The target was a DUF4333 domain-containing protein from an unclassified Aeromicrobium.

Target sequence: MRTSIIAASLVASALLSGCSSGNDDAATRTAERLHASLQAEDGSAACDLLSDDAQEQLAESGDSCESAVMDAGIPDTGRVVAVKVYGTAAQVRYDEDVVFLGEFSDGWKVTAAGCSPQADAPYDCQVQGG

Starting nanobody, numbered sequentially along the chain: QVQLVESGGGSVQAGGSLRLSCVASGDISDIFLMGWFRQAPGKEREGVAALEVDVGITYYADSVKGRFTVSLDNAKNTVYLQMNSLKPEDTALYYCAADQGFFSIPLNPDSYSYWGQGTQVTVSA

The predicted pose of the binder on its target:
Amino acid sequence: MRTSIIAASLVASALLSGCSSGNDDAATRTAERLHASLQAEDGSAACDLLSDDAQEQLAESGDSCESAVMDAGIPDTGRVVAVKVYGTAAQVRYDEDVVFLGEFSDGWKVTAAGCSPQADAPYDCQVQGG
Amino acid sequence: QVQLVESGGGSVQAGGSLRLSCVASGDISDIFLMGWFRQAPGKEREGVAALEVDVGITYYADSVKGRFTVSLDNAKNTVYLQMNSLKPEDTALYYCAADQGFFSIPLNPDSYSYWGQGTQVTVSA
Repeated sequence: MRTSIIAASLVASALLSGCSSGNDDAATRTAERLHASLQAEDGSAACDLLSDDAQEQLAESGDSCESAVMDAGIPDTGRVVAVKVYGTAAQVRYDEDVVFLGEFSDGWKVTAAGCSPQADAPYDCQVQGG
Repeated sequence: QVQLVESGGGSVQAGGSLRLSCVASGDISDIFLMGWFRQAPGKEREGVAALEVDVGITYYADSVKGRFTVSLDNAKNTVYLQMNSLKPEDTALYYCAADQGFFSIPLNPDSYSYWGQGTQVTVSA
């Protein structure tokens, strides 16, 4: 069935309407590339977007970071709901995921993904390091 | 520097209601989390309710769920705690707290960098 999705693109544009800094954009693009790599089943690309510590932890849990990140259970996300940057740390919030990032010498990297908030405990994350 | 000023405390009979206010001022643009905490005599400070500023997600201690409501008025930089169906065990000094970190645990007082001076709530039987 053909579906004309005109209104959805206008809503996405409003969420990105320039309330963010350049760092907000870079952190968001990195989080989006992680989810795109997972959707494309490109574990190597997904791992390249993770911090060294997150890569190392995944490699310890499986045969390789590339295979482990595909099995980590990071949810297929909806749209970005909020972006926060504080210094060299960022949080990108989706409908069904929270992604944490850090800025390193080679750019923004994902330090935790597949995260759920908890009232009395740290975020419960499927991938983390750092 | 962030400054937090609580108000609205007082004495009320069991079953009554109070609304606490906390006005935030100073360098508040990066505050991501605001919370209410309480300390009864001889007890440790405990989390009561918290709110994530930008998305409005709220957190409550089990002992207050359904009775207390945290809310935010961004225009006034004020967080509220509406306390209904008050019990004598709610008697405590109530504190407002704020934090700028992403990794903060909402109901853990050790996660918060900025604190108010507190307002007393007393609930008589």

All structures and binding outcomes described here were predicted computationally, and none was measured experimentally.

## Step 1: Position 107

L107->F, in the binder's CDR3, was predicted to favor complex formation. Both leucine and phenylalanine lay against A119 in a target loop and shared a backbone hydrogen bond with it, so the ring may simply have fitted that surface better. Elsewhere, binder E52 exchanged its salt bridge to target R93 for hydrogen bonds to Q91 and Y123, and binder F32 lost contact with target K84. The mutant became the incumbent, the best design so far.

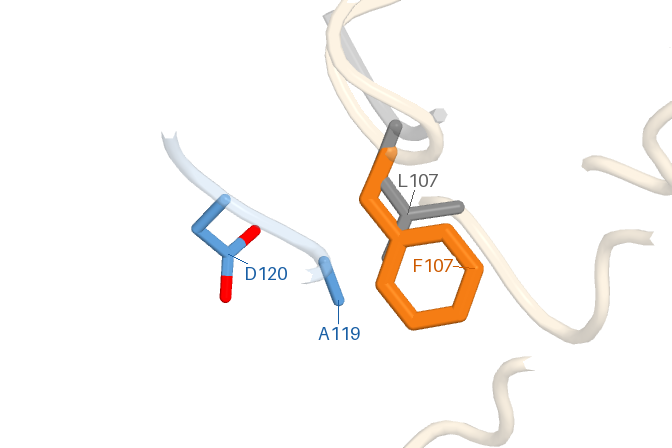
L107->F beside target A119 and D120, with the old side chain in gray, the new one in orange and target residues in blue. These views use one predicted model apiece and draw its polar contacts as dashes; the text goes by what most predictions agree on, which may be fewer bonds.

## Step 2: Positions 57, 100, 107 and 113

With I57->R/Q100->P/F107->G/S113->D, predicted recognition of the target deteriorated sharply. No reliable complex was obtained. Binder I57 had rested against target R93 and P117, so arginine may have brought like charges together, while glycine removed the ring beside target A119. Neither effect was isolated, and the incumbent stood.

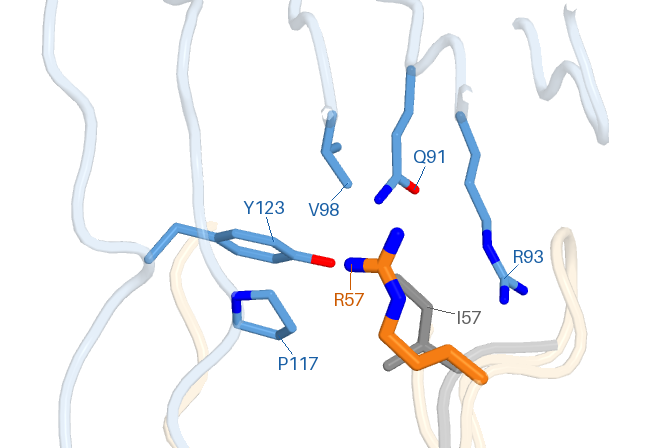
I57->R, overlaid on the earlier pose, near target R93 and P117.

## Step 3: Position 57

The I57->E mutant was expected to bind less avidly than the incumbent. This CDR2 glutamate kept the contact with target P117 and formed a salt bridge with R93, where isoleucine had simply packed. The new ion pair perhaps failed to repay the cost of stripping water from a carboxylate. Isoleucine was retained.

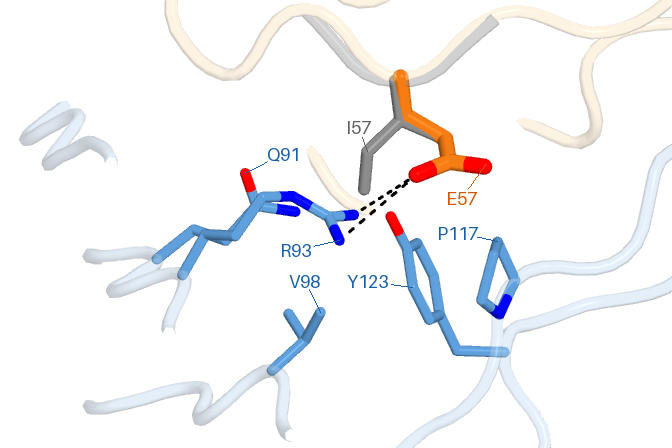
I57->E among target Q91, R93, P117 and Y123.

## Step 4: Position 55

V55->W was computed to disfavor complex formation strongly. Binder V55 had nestled against A82, Q91 and R93 on the target's strands, with a backbone hydrogen bond to R93. The mutant could not be placed with confidence, plausibly because an indole was too large for that space, and it was discarded.

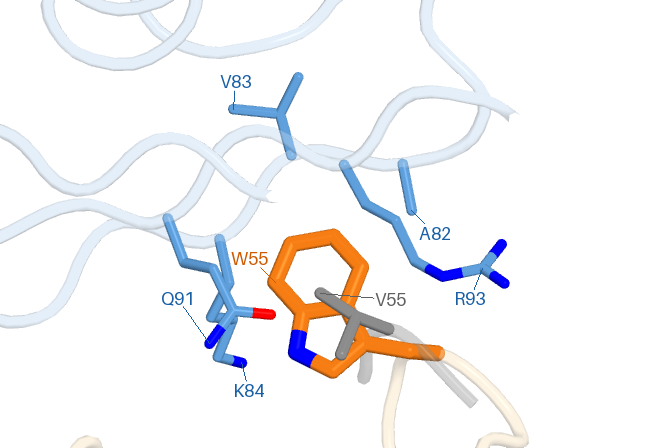
V55->W beside target A82, Q91 and R93.

## Step 5: Position 57

When I57->P was made, modelled recognition improved greatly. Proline kept the contact with target P117 but gave up that with R93. Binder E52 regained its salt bridge to R93, and binder F32 settled against target K84 and Y86. In exchange, binder E52 and V55 lost their contacts with target Q91, and binder D54 lost its salt bridge to K84.

These trades did not obviously explain so large a gain. Proline restricts the backbone and may have held CDR2 in a suitable shape. It was carried forward alongside F107.

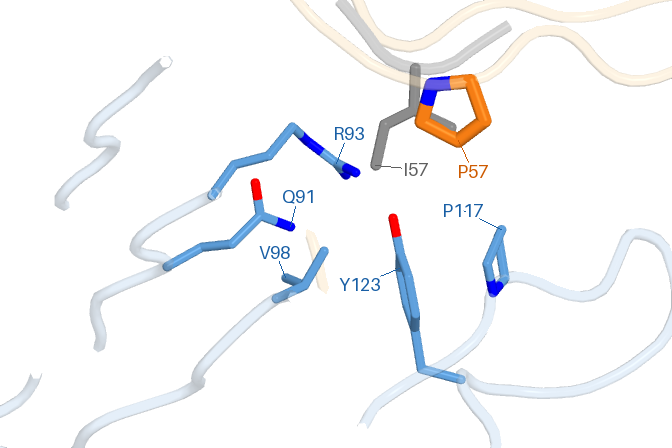
I57->P near target R93, P117 and Y123.

## Step 6: Position 57

The P57->D mutant was predicted to bind far less avidly than the incumbent. It yielded no dependable binding geometry. Aspartate removed the proline's constraint and introduced charge where a nonpolar ring had met target P117. Together with the glutamate result, this suggested that acids suited the site poorly despite the nearby target R93. Proline stayed.

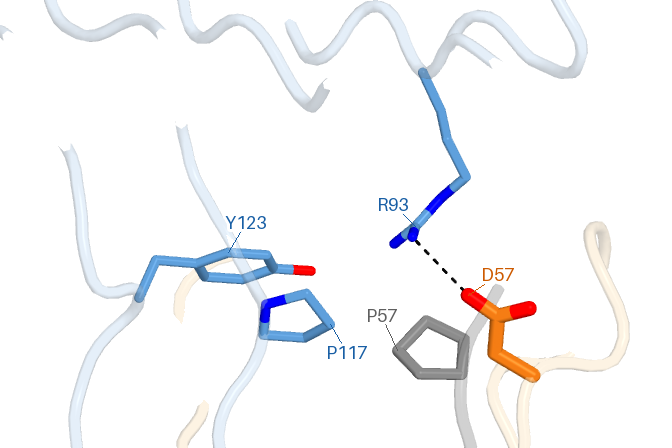
P57->D with target R93, P117 and Y123.

## Step 7: Positions 52, 57, 103 and 107

E52->K/P57->I/F103->Y/F107->Y heavily disfavored complex formation in the prediction. The binder's placement became uncertain, and the set was dropped. Lysine reversed the charge that had paired with target R93, isoleucine undid the preceding gain, and the tyrosines added hydroxyls to rings that had touched target F100 and A119. Any of these could have contributed.

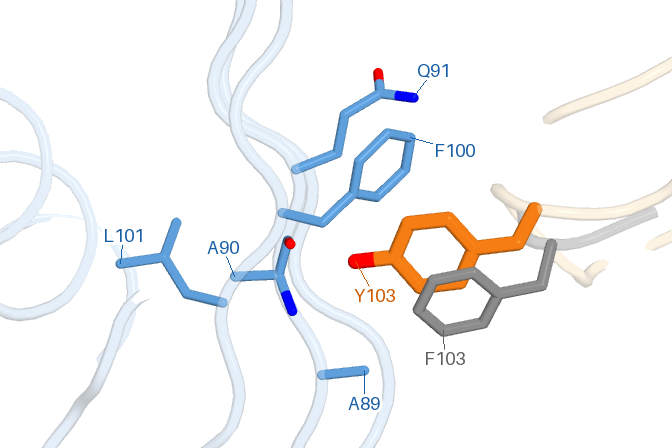
F103->Y, superimposed on the earlier pose, near target Q91 and F100.

## Step 8: Position 54

After D54->Q, predicted recognition continued essentially unaltered. In the incumbent, binder D54 only grazed target K84, and glutamine was similarly marginal against V83 and K84. With the original salt bridge already gone, the negative charge apparently contributed little. The incumbent kept its aspartate.

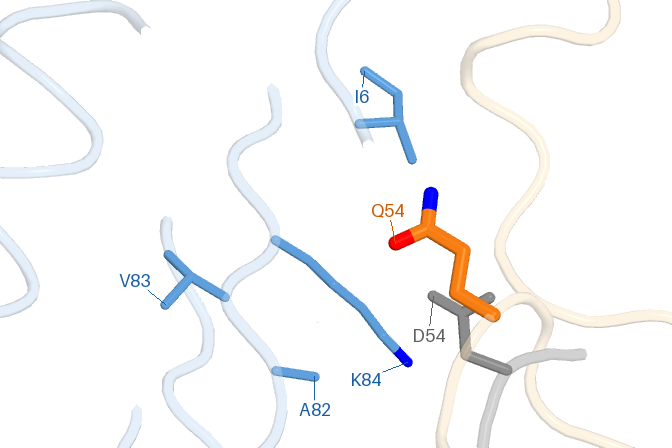
D54->Q beside target V83 and K84.

## Step 9: Positions 54, 101, 102 and 105

The D54->E/G101->H/F102->L/I105->N mutant was expected to bind much less avidly than the incumbent. It gave no credible complex and was set aside. Binder F102 had spanned target K84, V85, Y86, A89, A90, Q91 and F100, a broad strand surface that leucine probably could not cover. Asparagine also put a polar amide where binder I105 had met target D120, A121 and P122. The individual costs remained unresolved.

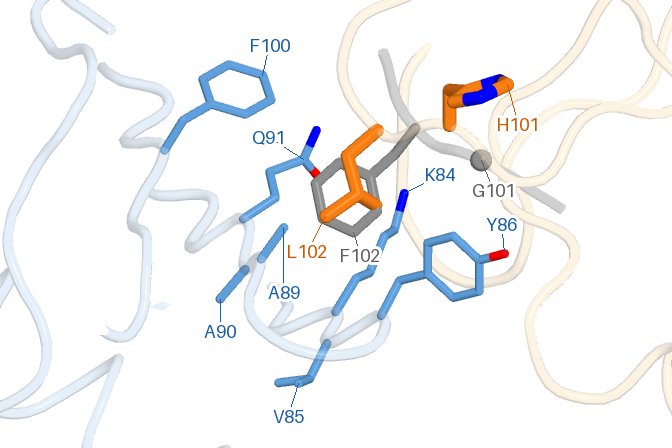
F102->L and G101->H near target K84, Y86, Q91 and F100.

## Step 10: Position 107

F107->Y was predicted to disfavor complex formation. Tyrosine preserved both the packing and the backbone hydrogen bond with target A119, and additionally reached D120. The contacts therefore did not explain the decline, although the hydroxyl may have been partly shielded from water without finding a partner. Phenylalanine remained.

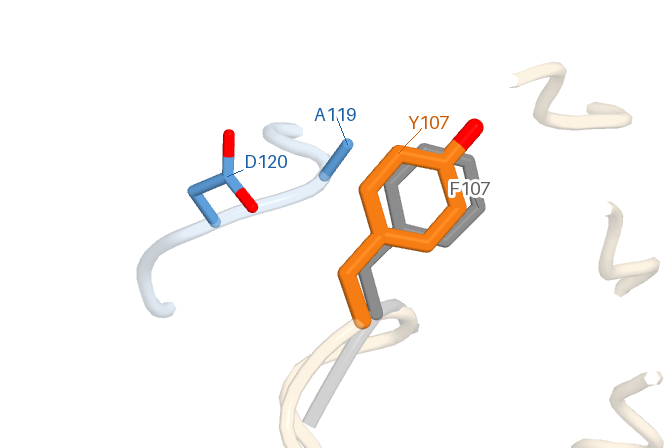
F107->Y next to target A119 and D120.

## Step 11: Positions 55, 56, 100 and 106

With V55->L/G56->T/Q100->G/P106->T, computed recognition fell steeply. No trustworthy pose emerged, and the incumbent was kept. Larger side chains at binder positions 55 and 56 may have crowded target R93. In CDR3, glycine removed a side chain that had lain on target Y86, and threonine replaced a proline resting on A119, both changes that could have loosened the loop.

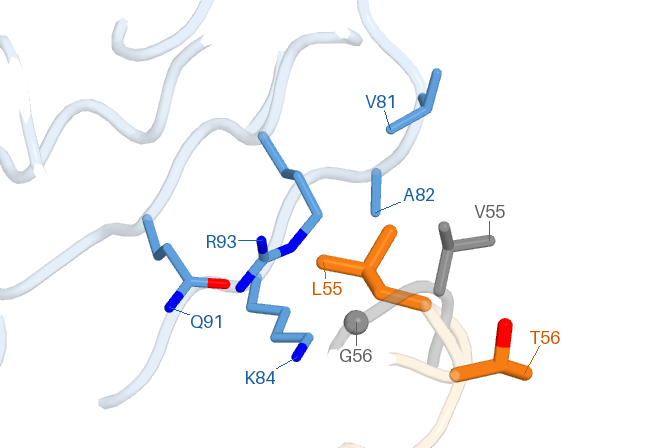
V55->L and G56->T, overlaid on the earlier pose, near target V81, A82 and R93.

## Step 12: Positions 57, 100, 105 and 107

The P57->T/Q100->P/I105->T/F107->L mutant was modelled as binding far less avidly than the incumbent. Its position on the target was unresolved. The set removed both residues adopted earlier, P57 and F107, and placed a smaller, more polar side chain where I105 had met the target loop. The losses may have accumulated, and none of the mutations was kept.

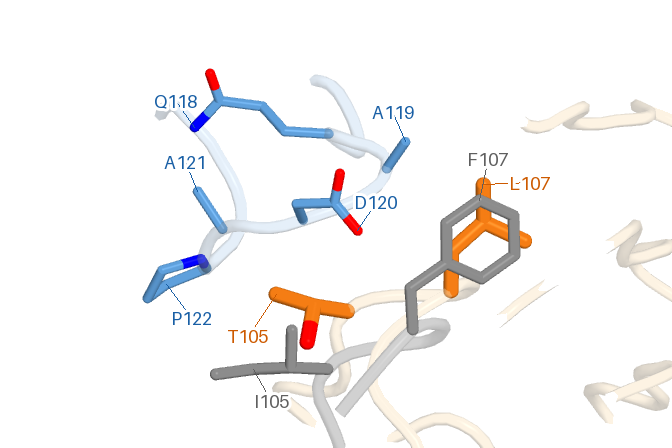
I105->T and F107->L along target Q118 to P122.

## Step 13: Position 105

I105->L strongly disfavored the predicted complex. Binder I105 had fitted against target D120, A121 and P122, whereas the leucine variant could not be positioned reliably. The two residues match in size and are similarly hydrophobic, so shape probably mattered: isoleucine branches next to the backbone, which affects both packing and local conformation. The incumbent was unchanged.

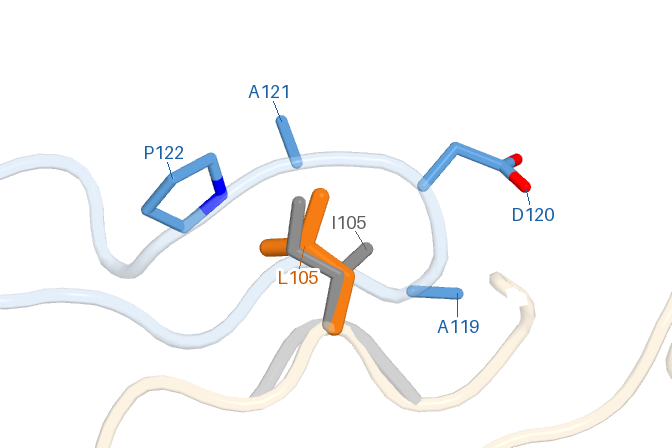
I105->L, laid onto the earlier pose, beside target D120, A121 and P122.

## Step 14: Positions 32, 99, 100 and 104

Once F32->Y/D99->E/Q100->M/S104->I was made, predicted recognition improved. In CDR1, Y32 formed a hydrogen bond to target Q91 in place of phenylalanine's packing against K84 and Y86. Binder M100 lay on target Y86 as glutamine had, I104 brushed target A121 and P122 where serine had made no lasting contact, and position 99 stayed unengaged.

Binder E52 also recovered its hydrogen bond to target Q91, and binder F103 gained contacts with target P122 and Y123. Both the polar network and the broader packing may have helped, but no single mutation could be credited. All four entered the incumbent.

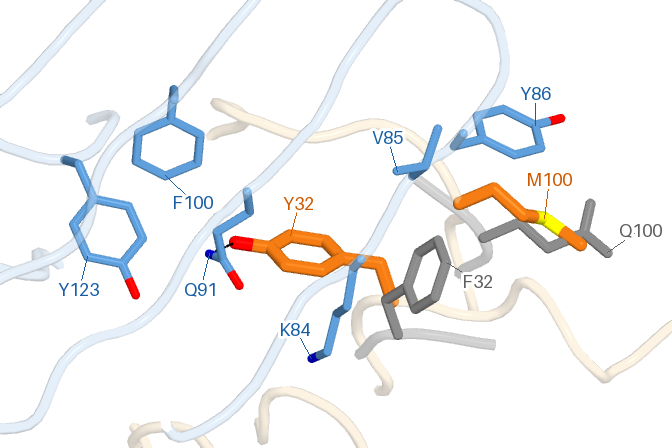
F32->Y and Q100->M with target K84, Y86 and Q91.

## Step 15: Positions 32, 56, 106 and 107

The Y32->E/G56->A/P106->Q/F107->I mutant was expected to bind much more weakly than the incumbent. It lacked a convincing pose and was not adopted. Glutamate may have been too short to reproduce the tyrosine's bond to target Q91. Replacing binder P106 and F107 together could also have disturbed the segment lying along target Q118 and A119.

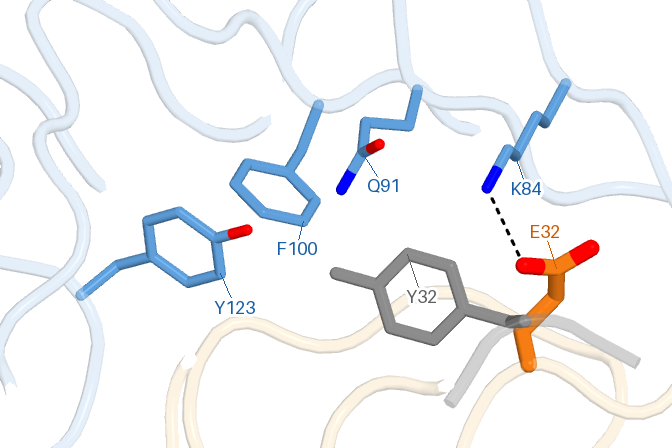
Y32->E near target K84, Q91 and Y123.

## Step 16: Positions 30, 55, 57 and 105

D30->M/V55->E/P57->V/I105->M was computed to disfavor complex formation severely. No bound arrangement was well supported, and the incumbent stood. Glutamate introduced charge where binder V55 had met target V81, A82 and R93, and methionine replaced the aspartate beside target Y86. The set also removed P57 and I105, each already sensitive to single substitution, leaving several plausible causes.

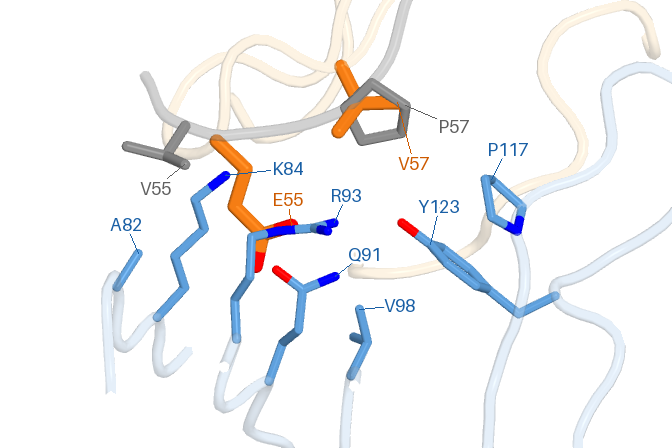
V55->E and P57->V, superimposed on the earlier pose, near target A82, R93 and P117.

## Step 17: Positions 55, 59, 102 and 105

With V55->T/Y59->H/F102->K/I105->H, modelled recognition deteriorated greatly. The complex was again poorly defined, and the set was rejected. Binder Y59 had covered target P117, Q118 and A119, and histidine offered a smaller ring. The other mutations made three hydrophobic contact residues polar or charged, probably weakening packing on both the target's strands and its loop.

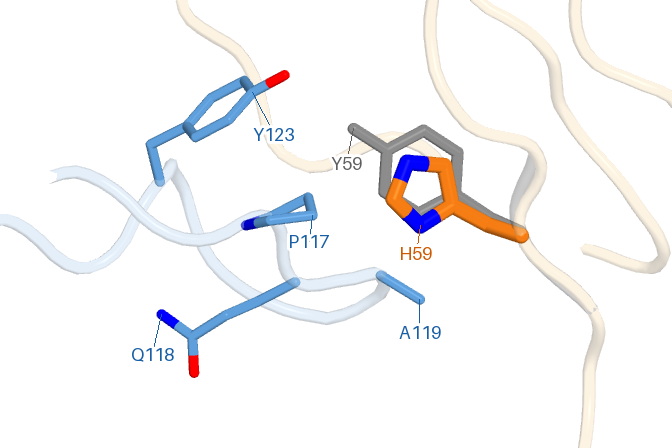
Y59->H, overlaid on the earlier pose, beside target P117, Q118 and A119.

## The resulting design and the target's preferences

The best design overall came from step 14. It carried F32->Y/I57->P/D99->E/Q100->M/S104->I/L107->F and was predicted to bind far better than the starting nanobody, with a confidently modelled interface.

Final sequence: QVQLVESGGGSVQAGGSLRLSCVASGDISDIYLMGWFRQAPGKEREGVAALEVDVGPTYYADSVKGRFTVSLDNAKNTVYLQMNSLKPEDTALYYCAAEMGFFIIPFNPDSYSYWGQGTQVTVSA

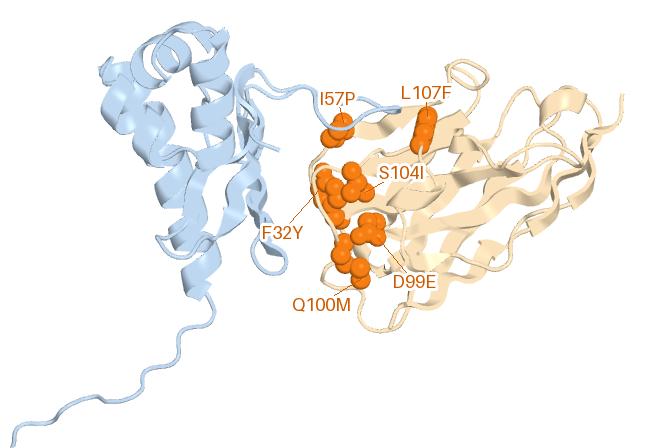
The whole final complex, with the target in pale blue, the binder in pale orange and side chains differing from the start as orange spheres.

The predictions favored a binder that engaged both the target's strands and its loop from P117 to C125. Aromatic binder residues made the broadest contacts: F102 lay across the strands, and F103 joined target F100 and A112 to P122, Y123 and C125. Neither was mutated alone, so their importance was inferred mainly from the structure. Along the target loop, single mutations supported isoleucine over leucine at binder position 105, phenylalanine over leucine or tyrosine at 107, and especially proline at 57. Binder Y59 and P106 completed that surface, while the compact V55 suited the strands near target A82.

The favored polar arrangement had acidic binder E52 paired with target R93 and hydrogen bonded to Q91 and Y123, with binder Y32 also bonding to Q91. Binder D30 and M100 lay against target Y86, although none of these four positions was tested in isolation. Binder position 54 tolerated a neutral amide.

The predictions argued against acids at binder position 57, a bulky indole at 55, a hydroxyl on the ring at 107 and even a conservative change at 105. On this target, they rewarded closely fitting nonpolar side chains, and an added salt bridge or contact did not by itself make a better design.